Interviewer: This site mixes exposed aromatic rings with long, positively charged side chains, so a binder has to cover greasy surface without stranding charges. It belongs to an HK97 gp10 family phage protein from Chromatiaceae, and the binder is a 93-residue miniprotein.

The target: MSDTNVPAAMRAAGQGDESGTATESGLAGAGALIDRLVEESLGALAQDAHAAIERFQARLTDVGRDHPKSEWGKLGVRVRAQHSPQSTPGAFAVEWVSFTFAHGRAGRRCHTTYIPRGTGDRYQRAAFRAQARPWQIDLIMEAEETLGRIRAAARQLSQARVQLRSAARAVQAARACPAG

The starting binder: MEEMFEKIKEIVKEFGMIEKEAEDGFINFSGPPKDGNQKYIFLKLDKKSKDIDLVYVDEKDGDIDSVYYFFLQVNKNITIEEVKELIKNLLNQ

What kind of evidence do we have?

Designer: Every structure and binding outcome here is a prediction, with no measured affinity behind it. Each mutant is built on, and compared with, the best design so far. Substituted residues are always the binder's, and the residues they touch are the target's.

Interviewer: Take lysine in place of Tyr40, histidine in place of Tyr69 and valine in place of Phe71. Tyr40 rests on Arg108, Tyr69 on Gly76, Arg78 and Phe99, and Phe71 on Arg78, Val79 and Arg80.

Designer: That mutant ranks lower. Lys40 brings a positive charge beside Arg108, His69 loses Arg78 while gaining a backbone hydrogen bond to Gln57, and Val71 keeps only Arg78. Repulsion and thinner packing may both contribute.

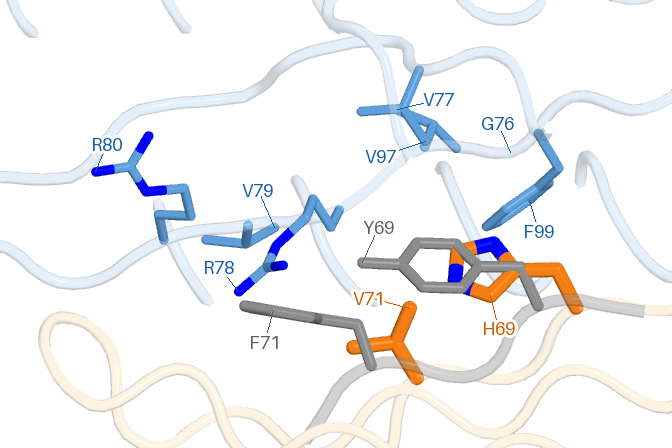
Histidine in place of Tyr69 and valine in place of Phe71 near target Arg78 and Phe99, with old side chains gray, new ones orange and target residues blue. These views use one predicted model apiece and draw its polar contacts as dashes; the text follows the consensus of the predictions, so the two can differ.

Interviewer: What about glutamate in place of Asp24, and alanine in place of both Phe26 and Val55? Asp24 pairs with Arg109, Phe26 touches Cys110, and Val55 meets Phe99, Phe101 and Cys110.

Designer: It ranks far worse, and no reliable complex emerges. The alanines probably strip cover from the hydrophobic patch, though the glutamate could also matter.

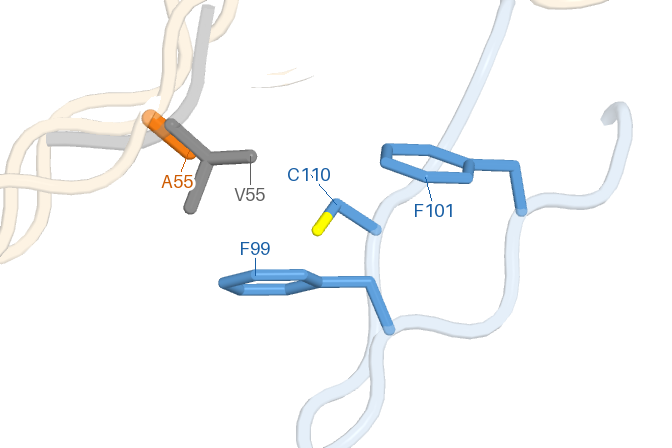
Alanine in place of Val55, with target Phe99, Phe101 and Cys110.

Interviewer: And leucine in place of Ser66, a strand residue lying against Lys69?

Designer: This is predicted to boost binding, and becomes the best design so far. Leu66 finds no consistent partner, so contacts don't explain the gain. Leucine may suit the strand better.

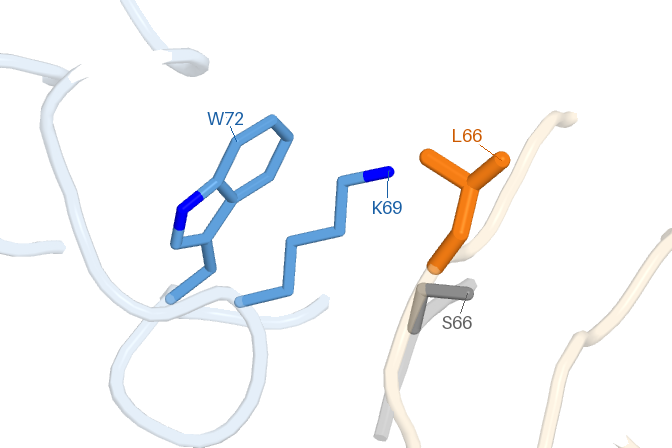
Leucine in place of Ser66, with target Lys69 and Trp72.

Interviewer: Now arginine in place of Glu23, glutamate in place of Asp63 and isoleucine in place of Leu66. Glu23 lies against Arg109; the others have no regular partner.

Designer: The combination ranks worse. Glu63 and Ile66 only graze Ser70 and Lys69, respectively. Arg23 sits against Arg109, making charge repulsion a plausible cause.

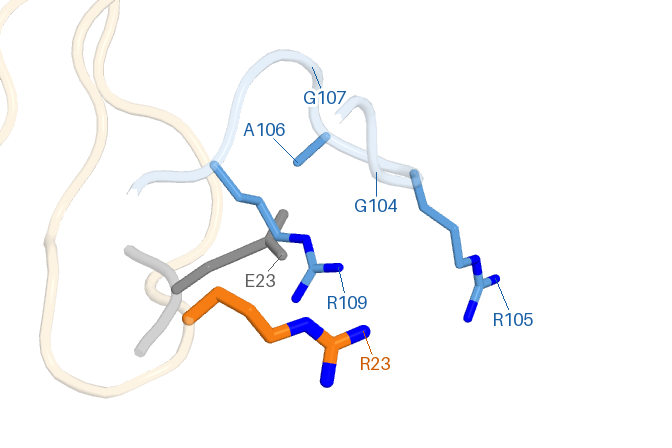
Arginine in place of Glu23, with target Arg105, Ala106 and Arg109.

Interviewer: Consider phenylalanine in place of Asp24, asparagine in place of Asp65 and arginine in place of Tyr69. Asp24 pairs with Arg109, Asp65 touches Lys69, and Tyr69 covers Gly76 through Arg78, Val97 and Phe99, hydrogen-bonding to Arg78.

Designer: They are predicted to be strongly deleterious, leaving no dependable binding arrangement. Removing two acids and adding an arginine probably suits this positive surface poorly.

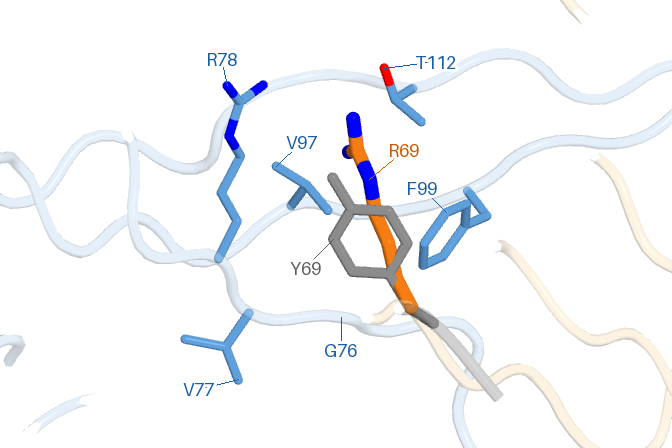
Arginine in place of Tyr69, with target Arg78, Val97 and Phe99.

Interviewer: How about alanine in place of Glu23, leucine in place of Phe42 and alanine in place of Ser49? Glu23 touches Arg109, Phe42 spans Phe101 and Arg108 through Cys110, and Ser49 meets His83.

Designer: This one ranks much lower, with no trustworthy placement on the target. Losing the broad ring at 42 is a likely cause, but it isn't isolated.

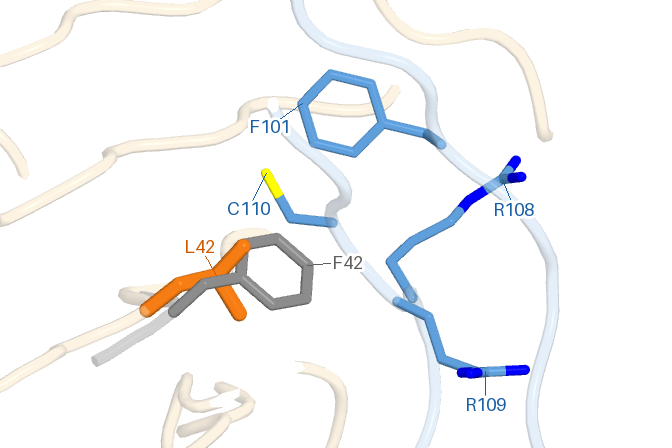
Leucine in place of Phe42, with target Phe101, Arg108, Arg109 and Cys110.

Interviewer: Next come asparagine in place of Phe71, serine in place of Lys76 and lysine in place of Ile78. Phe71 covers Arg78 through Arg80, Lys76 rests on His50, and Ile78 has no stable contact.

Designer: The mutant ranks far higher, and all three carry forward. Asn71 still touches Arg78, Ser76 brushes Gln47 and His50, and Lys78 forms a salt bridge with Glu54. Elsewhere, binder Glu21 and Asp46 pair with target Arg105 and Arg80, respectively. Better charge matching may explain it, though no single substitution can take the credit.

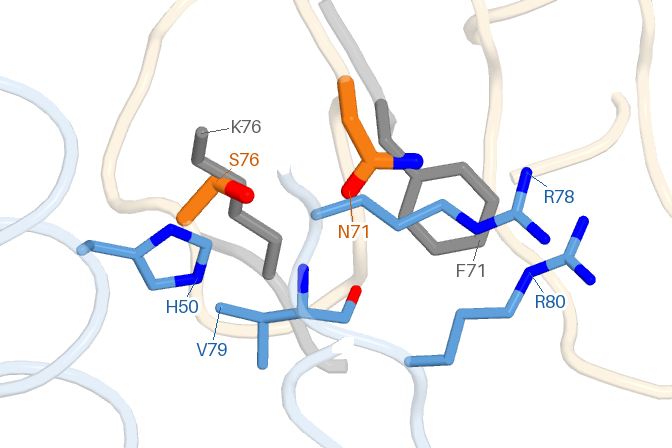
Asparagine in place of Phe71 and serine in place of Lys76, with target His50, Arg78, Val79 and Arg80.

Interviewer: What of aspartate in place of Phe26, phenylalanine in place of Tyr40 and tryptophan in place of Phe42? Phe26 touches Cys110 and Thr112, Tyr40 meets Arg108, and Phe42 spans Phe101 and Arg108 through Cys110.

Designer: Together they are predicted to diminish binding. Both new rings keep the old partners, and Trp42 adds a hydrogen bond to the Arg108 backbone. Asp26 loses hold of the target, which may outweigh that addition.

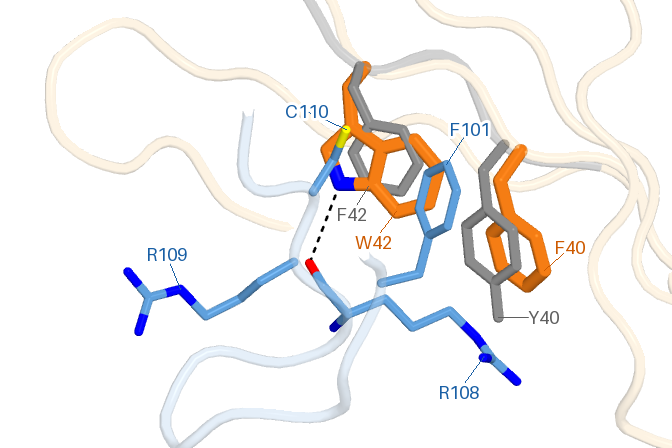
Tryptophan in place of Phe42 and phenylalanine in place of Tyr40, with target Phe101 and Arg108 through Cys110.

Interviewer: Suppose we have glutamine in place of Ile64, histidine in place of Asp65 and asparagine in place of Tyr69. Ile64 contacts Lys74, Phe101 and Arg108, Asp65 touches Lys69, and Tyr69 covers Gly76 and Phe99.

Designer: That ranks lower. His65 adds Ser70 and Asn69 gains a backbone hydrogen bond to Gln57, but Gln64 loses Arg108 and Asn69 loses Gly76. Polar side chains probably cover this surface less well.

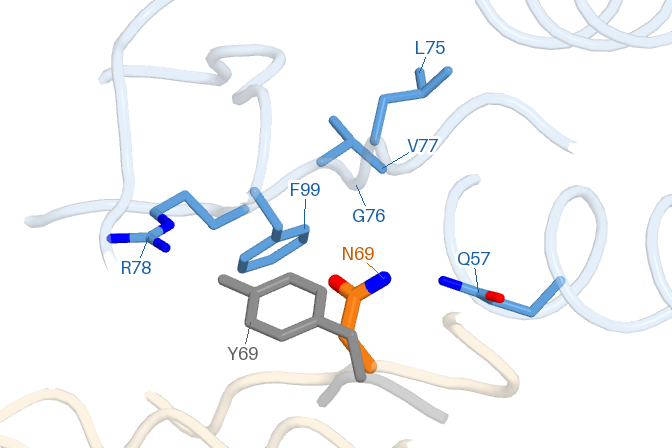
Asparagine in place of Tyr69, with target Gln57, Gly76 and Phe99.

Interviewer: And phenylalanine in place of Asn28, tryptophan in place of Asp51 and alanine in place of Val67? Asn28 hydrogen-bonds to the backbone of Ala106 and Arg108, Asp51 pairs with Arg80, and Val67 grazes Lys69.

Designer: The set is predicted to be neutral and isn't kept. Phe28 loses those bonds, Trp51 lies against Arg78 and Arg80, and Ala67 remains marginal. New packing may offset the lost polar contacts.

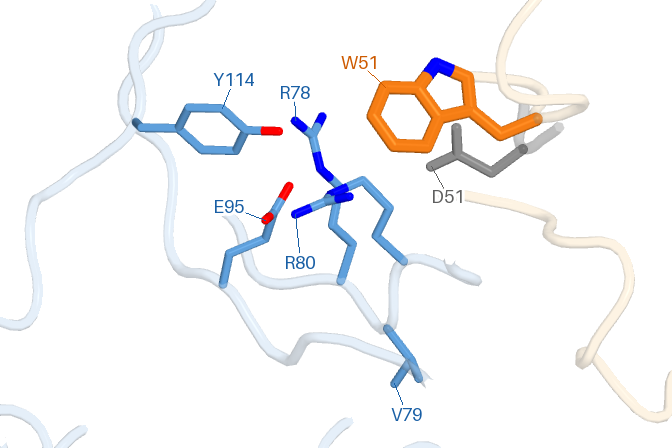
Tryptophan in place of Asp51, with target Arg78 and Arg80.

Interviewer: What happens with proline in place of Glu21, the loop residue paired with Arg105?

Designer: The ranking hardly moves, so Glu21 stays. Pro21 merely brushes Ala106, suggesting that the salt bridge contributes little.

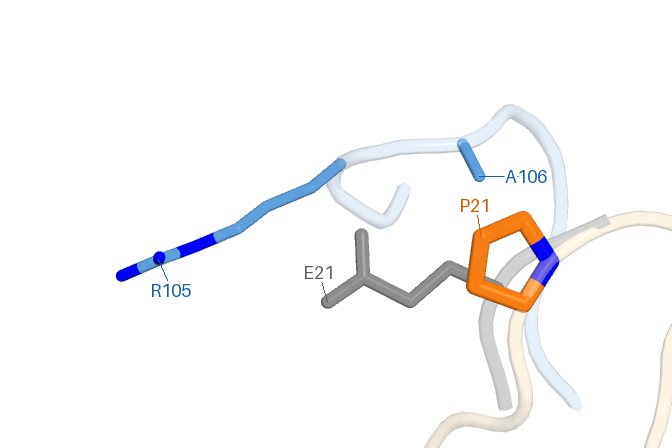
Proline in place of Glu21, with target Arg105 and Ala106.

Interviewer: Take isoleucine in place of Asp53, leucine in place of Glu59 and valine in place of Leu66. The acids pair with Arg78 and Arg108, respectively, and Leu66 now rests on Lys74 and Phe99.

Designer: These are predicted to diminish binding sharply, and no convincing complex forms. Two arginines lose their partners, a likely cost, and the shorter valine may add to it.

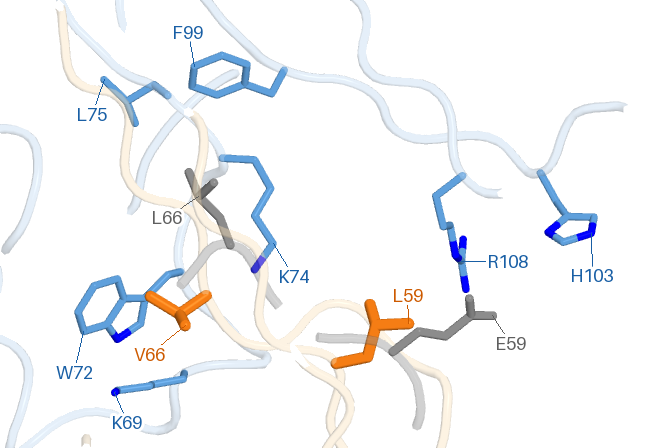
Valine in place of Leu66 and leucine in place of Glu59, with target Lys74, Phe99 and Arg108.

Interviewer: Then leucine in place of Asp24, glutamate in place of Asp51 and phenylalanine in place of Lys78? The originals form salt bridges with Arg109, Arg80 and Glu54, in that order.

Designer: This mutant ranks worse. Glu51 keeps its bridge, but Leu24 simply leans on Arg109 and His111, and Phe78 scarcely reaches Glu54. Hydrophobic contact seems a poor trade for those charge pairs.

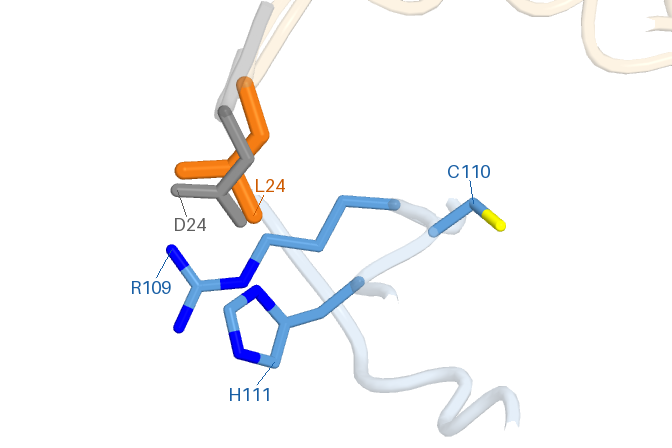
Leucine in place of Asp24, with target Arg109 and His111.

Interviewer: What about just alanine in place of Asn28, which bonds to the backbone of Ala106 and Arg108?

Designer: It ranks about level, and Asn28 remains. Ala28 only skims Arg108, so those hydrogen bonds appear dispensable, as the phenylalanine there also suggests.

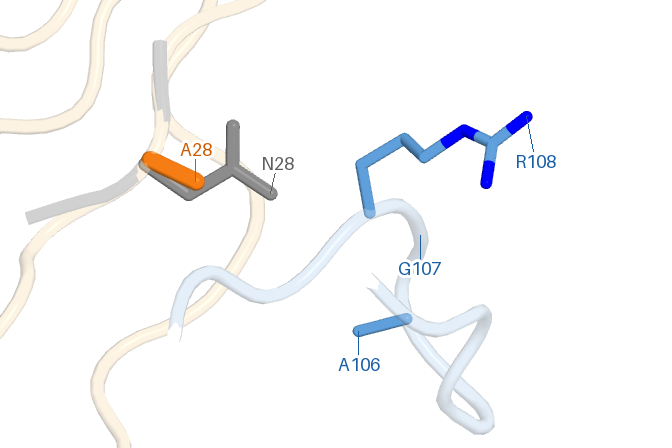
Alanine in place of Asn28, with target Ala106 through Arg108.

Interviewer: And phenylalanine in place of Tyr69, which covers Gly76 and Phe99?

Designer: That is predicted to be deleterious. Phe69 keeps both partners and adds Val77 and Arg78, so the contacts don't account for the drop.

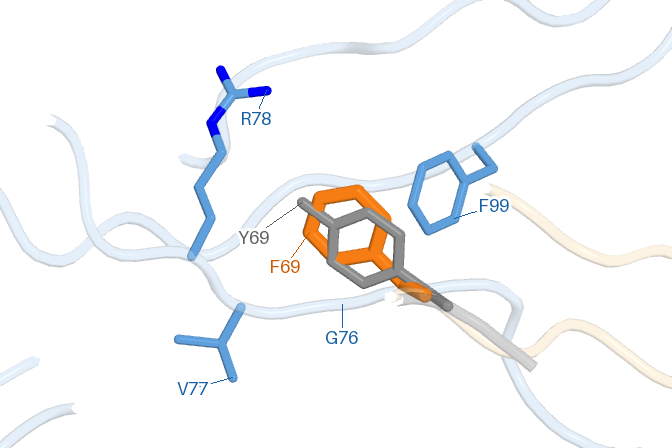
Phenylalanine in place of Tyr69, with target Gly76 through Arg78 and Phe99.

Interviewer: Consider tyrosine in place of Phe26, threonine in place of Gln73 and arginine in place of Asn75. Phe26 touches Cys110 and Thr112, Gln73 bonds to His50 and touches Val79, and Asn75 bonds to Gln47 and His50.

Designer: The mutant ranks better and becomes the best design so far. Tyr26 keeps Cys110 and hydrogen-bonds to Thr112. Thr73 retains the old contacts while nestling against His50, and Arg75 lies on Gly43 and Ala46 in the helix. Binder Asp53 also pairs with target Arg80 as binder Asp46 loses that bridge. Any of these could contribute.

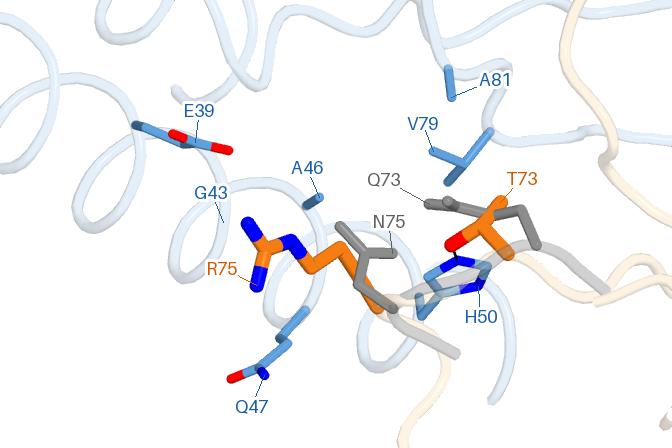
Arginine in place of Asn75 and threonine in place of Gln73, with target Gly43, Ala46, His50 and Val79.

Interviewer: In this background, what about phenylalanine in place of Tyr69? The tyrosine now covers Gly76 through Arg78 and Phe99, with a backbone hydrogen bond to Gln57.

Designer: Here it is predicted to be neutral, and tyrosine stays. Phe69 keeps everything except Val77. The hydroxyl's value seems to depend on the surrounding design.

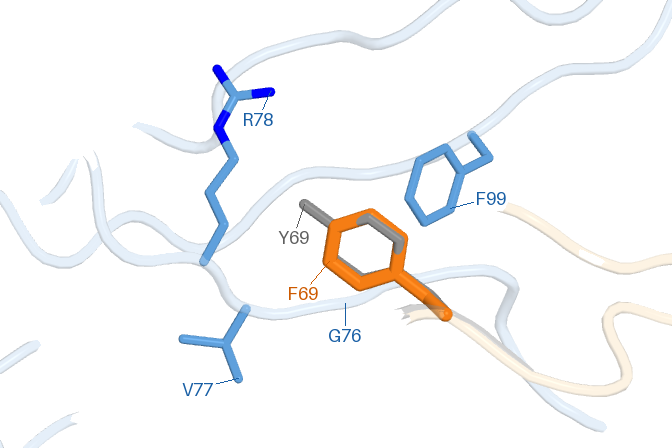
Phenylalanine in place of Tyr69 in the updated binder, with target Gly76 through Arg78 and Phe99.

Interviewer: Which design is best overall?

Designer: The one that adds Tyr26, Thr73 and Arg75 to Leu66, Asn71, Ser76 and Lys78. It ranks far higher than the start, with a confidently predicted interface.

Its sequence: MEEMFEKIKEIVKEFGMIEKEAEDGYINFSGPPKDGNQKYIFLKLDKKSKDIDLVYVDEKDGDIDLVYYFNLTVRSNKTIEEVKELIKNLLNQ

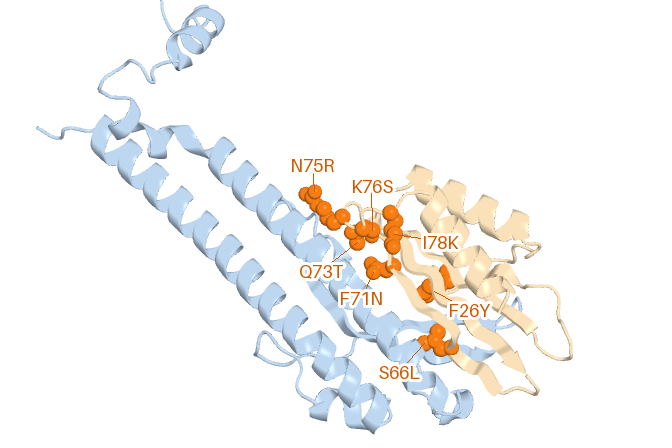
The final complex, with the target pale blue, the binder pale orange and side chains that differ from the start as orange spheres.

Interviewer: So what does this target want from a binder?

Designer: The predictions favor hydrophobic cover over target Phe99, Phe101 and Cys110, supplied by binder Val55, Val57, Ile64 and Leu66 and by rings at 26, 42 and 69. Tyrosine is the safer ring at 69.

Around that patch, they favor acids at binder 24, 53 and 59, facing target Arg109, Arg80 and Arg108. Along the target's helix, they favor small polar residues at binder 73 and 76 beside target His50, arginine at 75, and lysine at 78 opposite target Glu54. Binder positions 21 and 28 look tolerant.

Most of these preferences come from grouped substitutions, so individual roles remain inferences. The changes to avoid appear to be shrinking the hydrophobic cover or making it polar, trading those charge pairs for greasy side chains, and putting positive charges beside the target's arginines.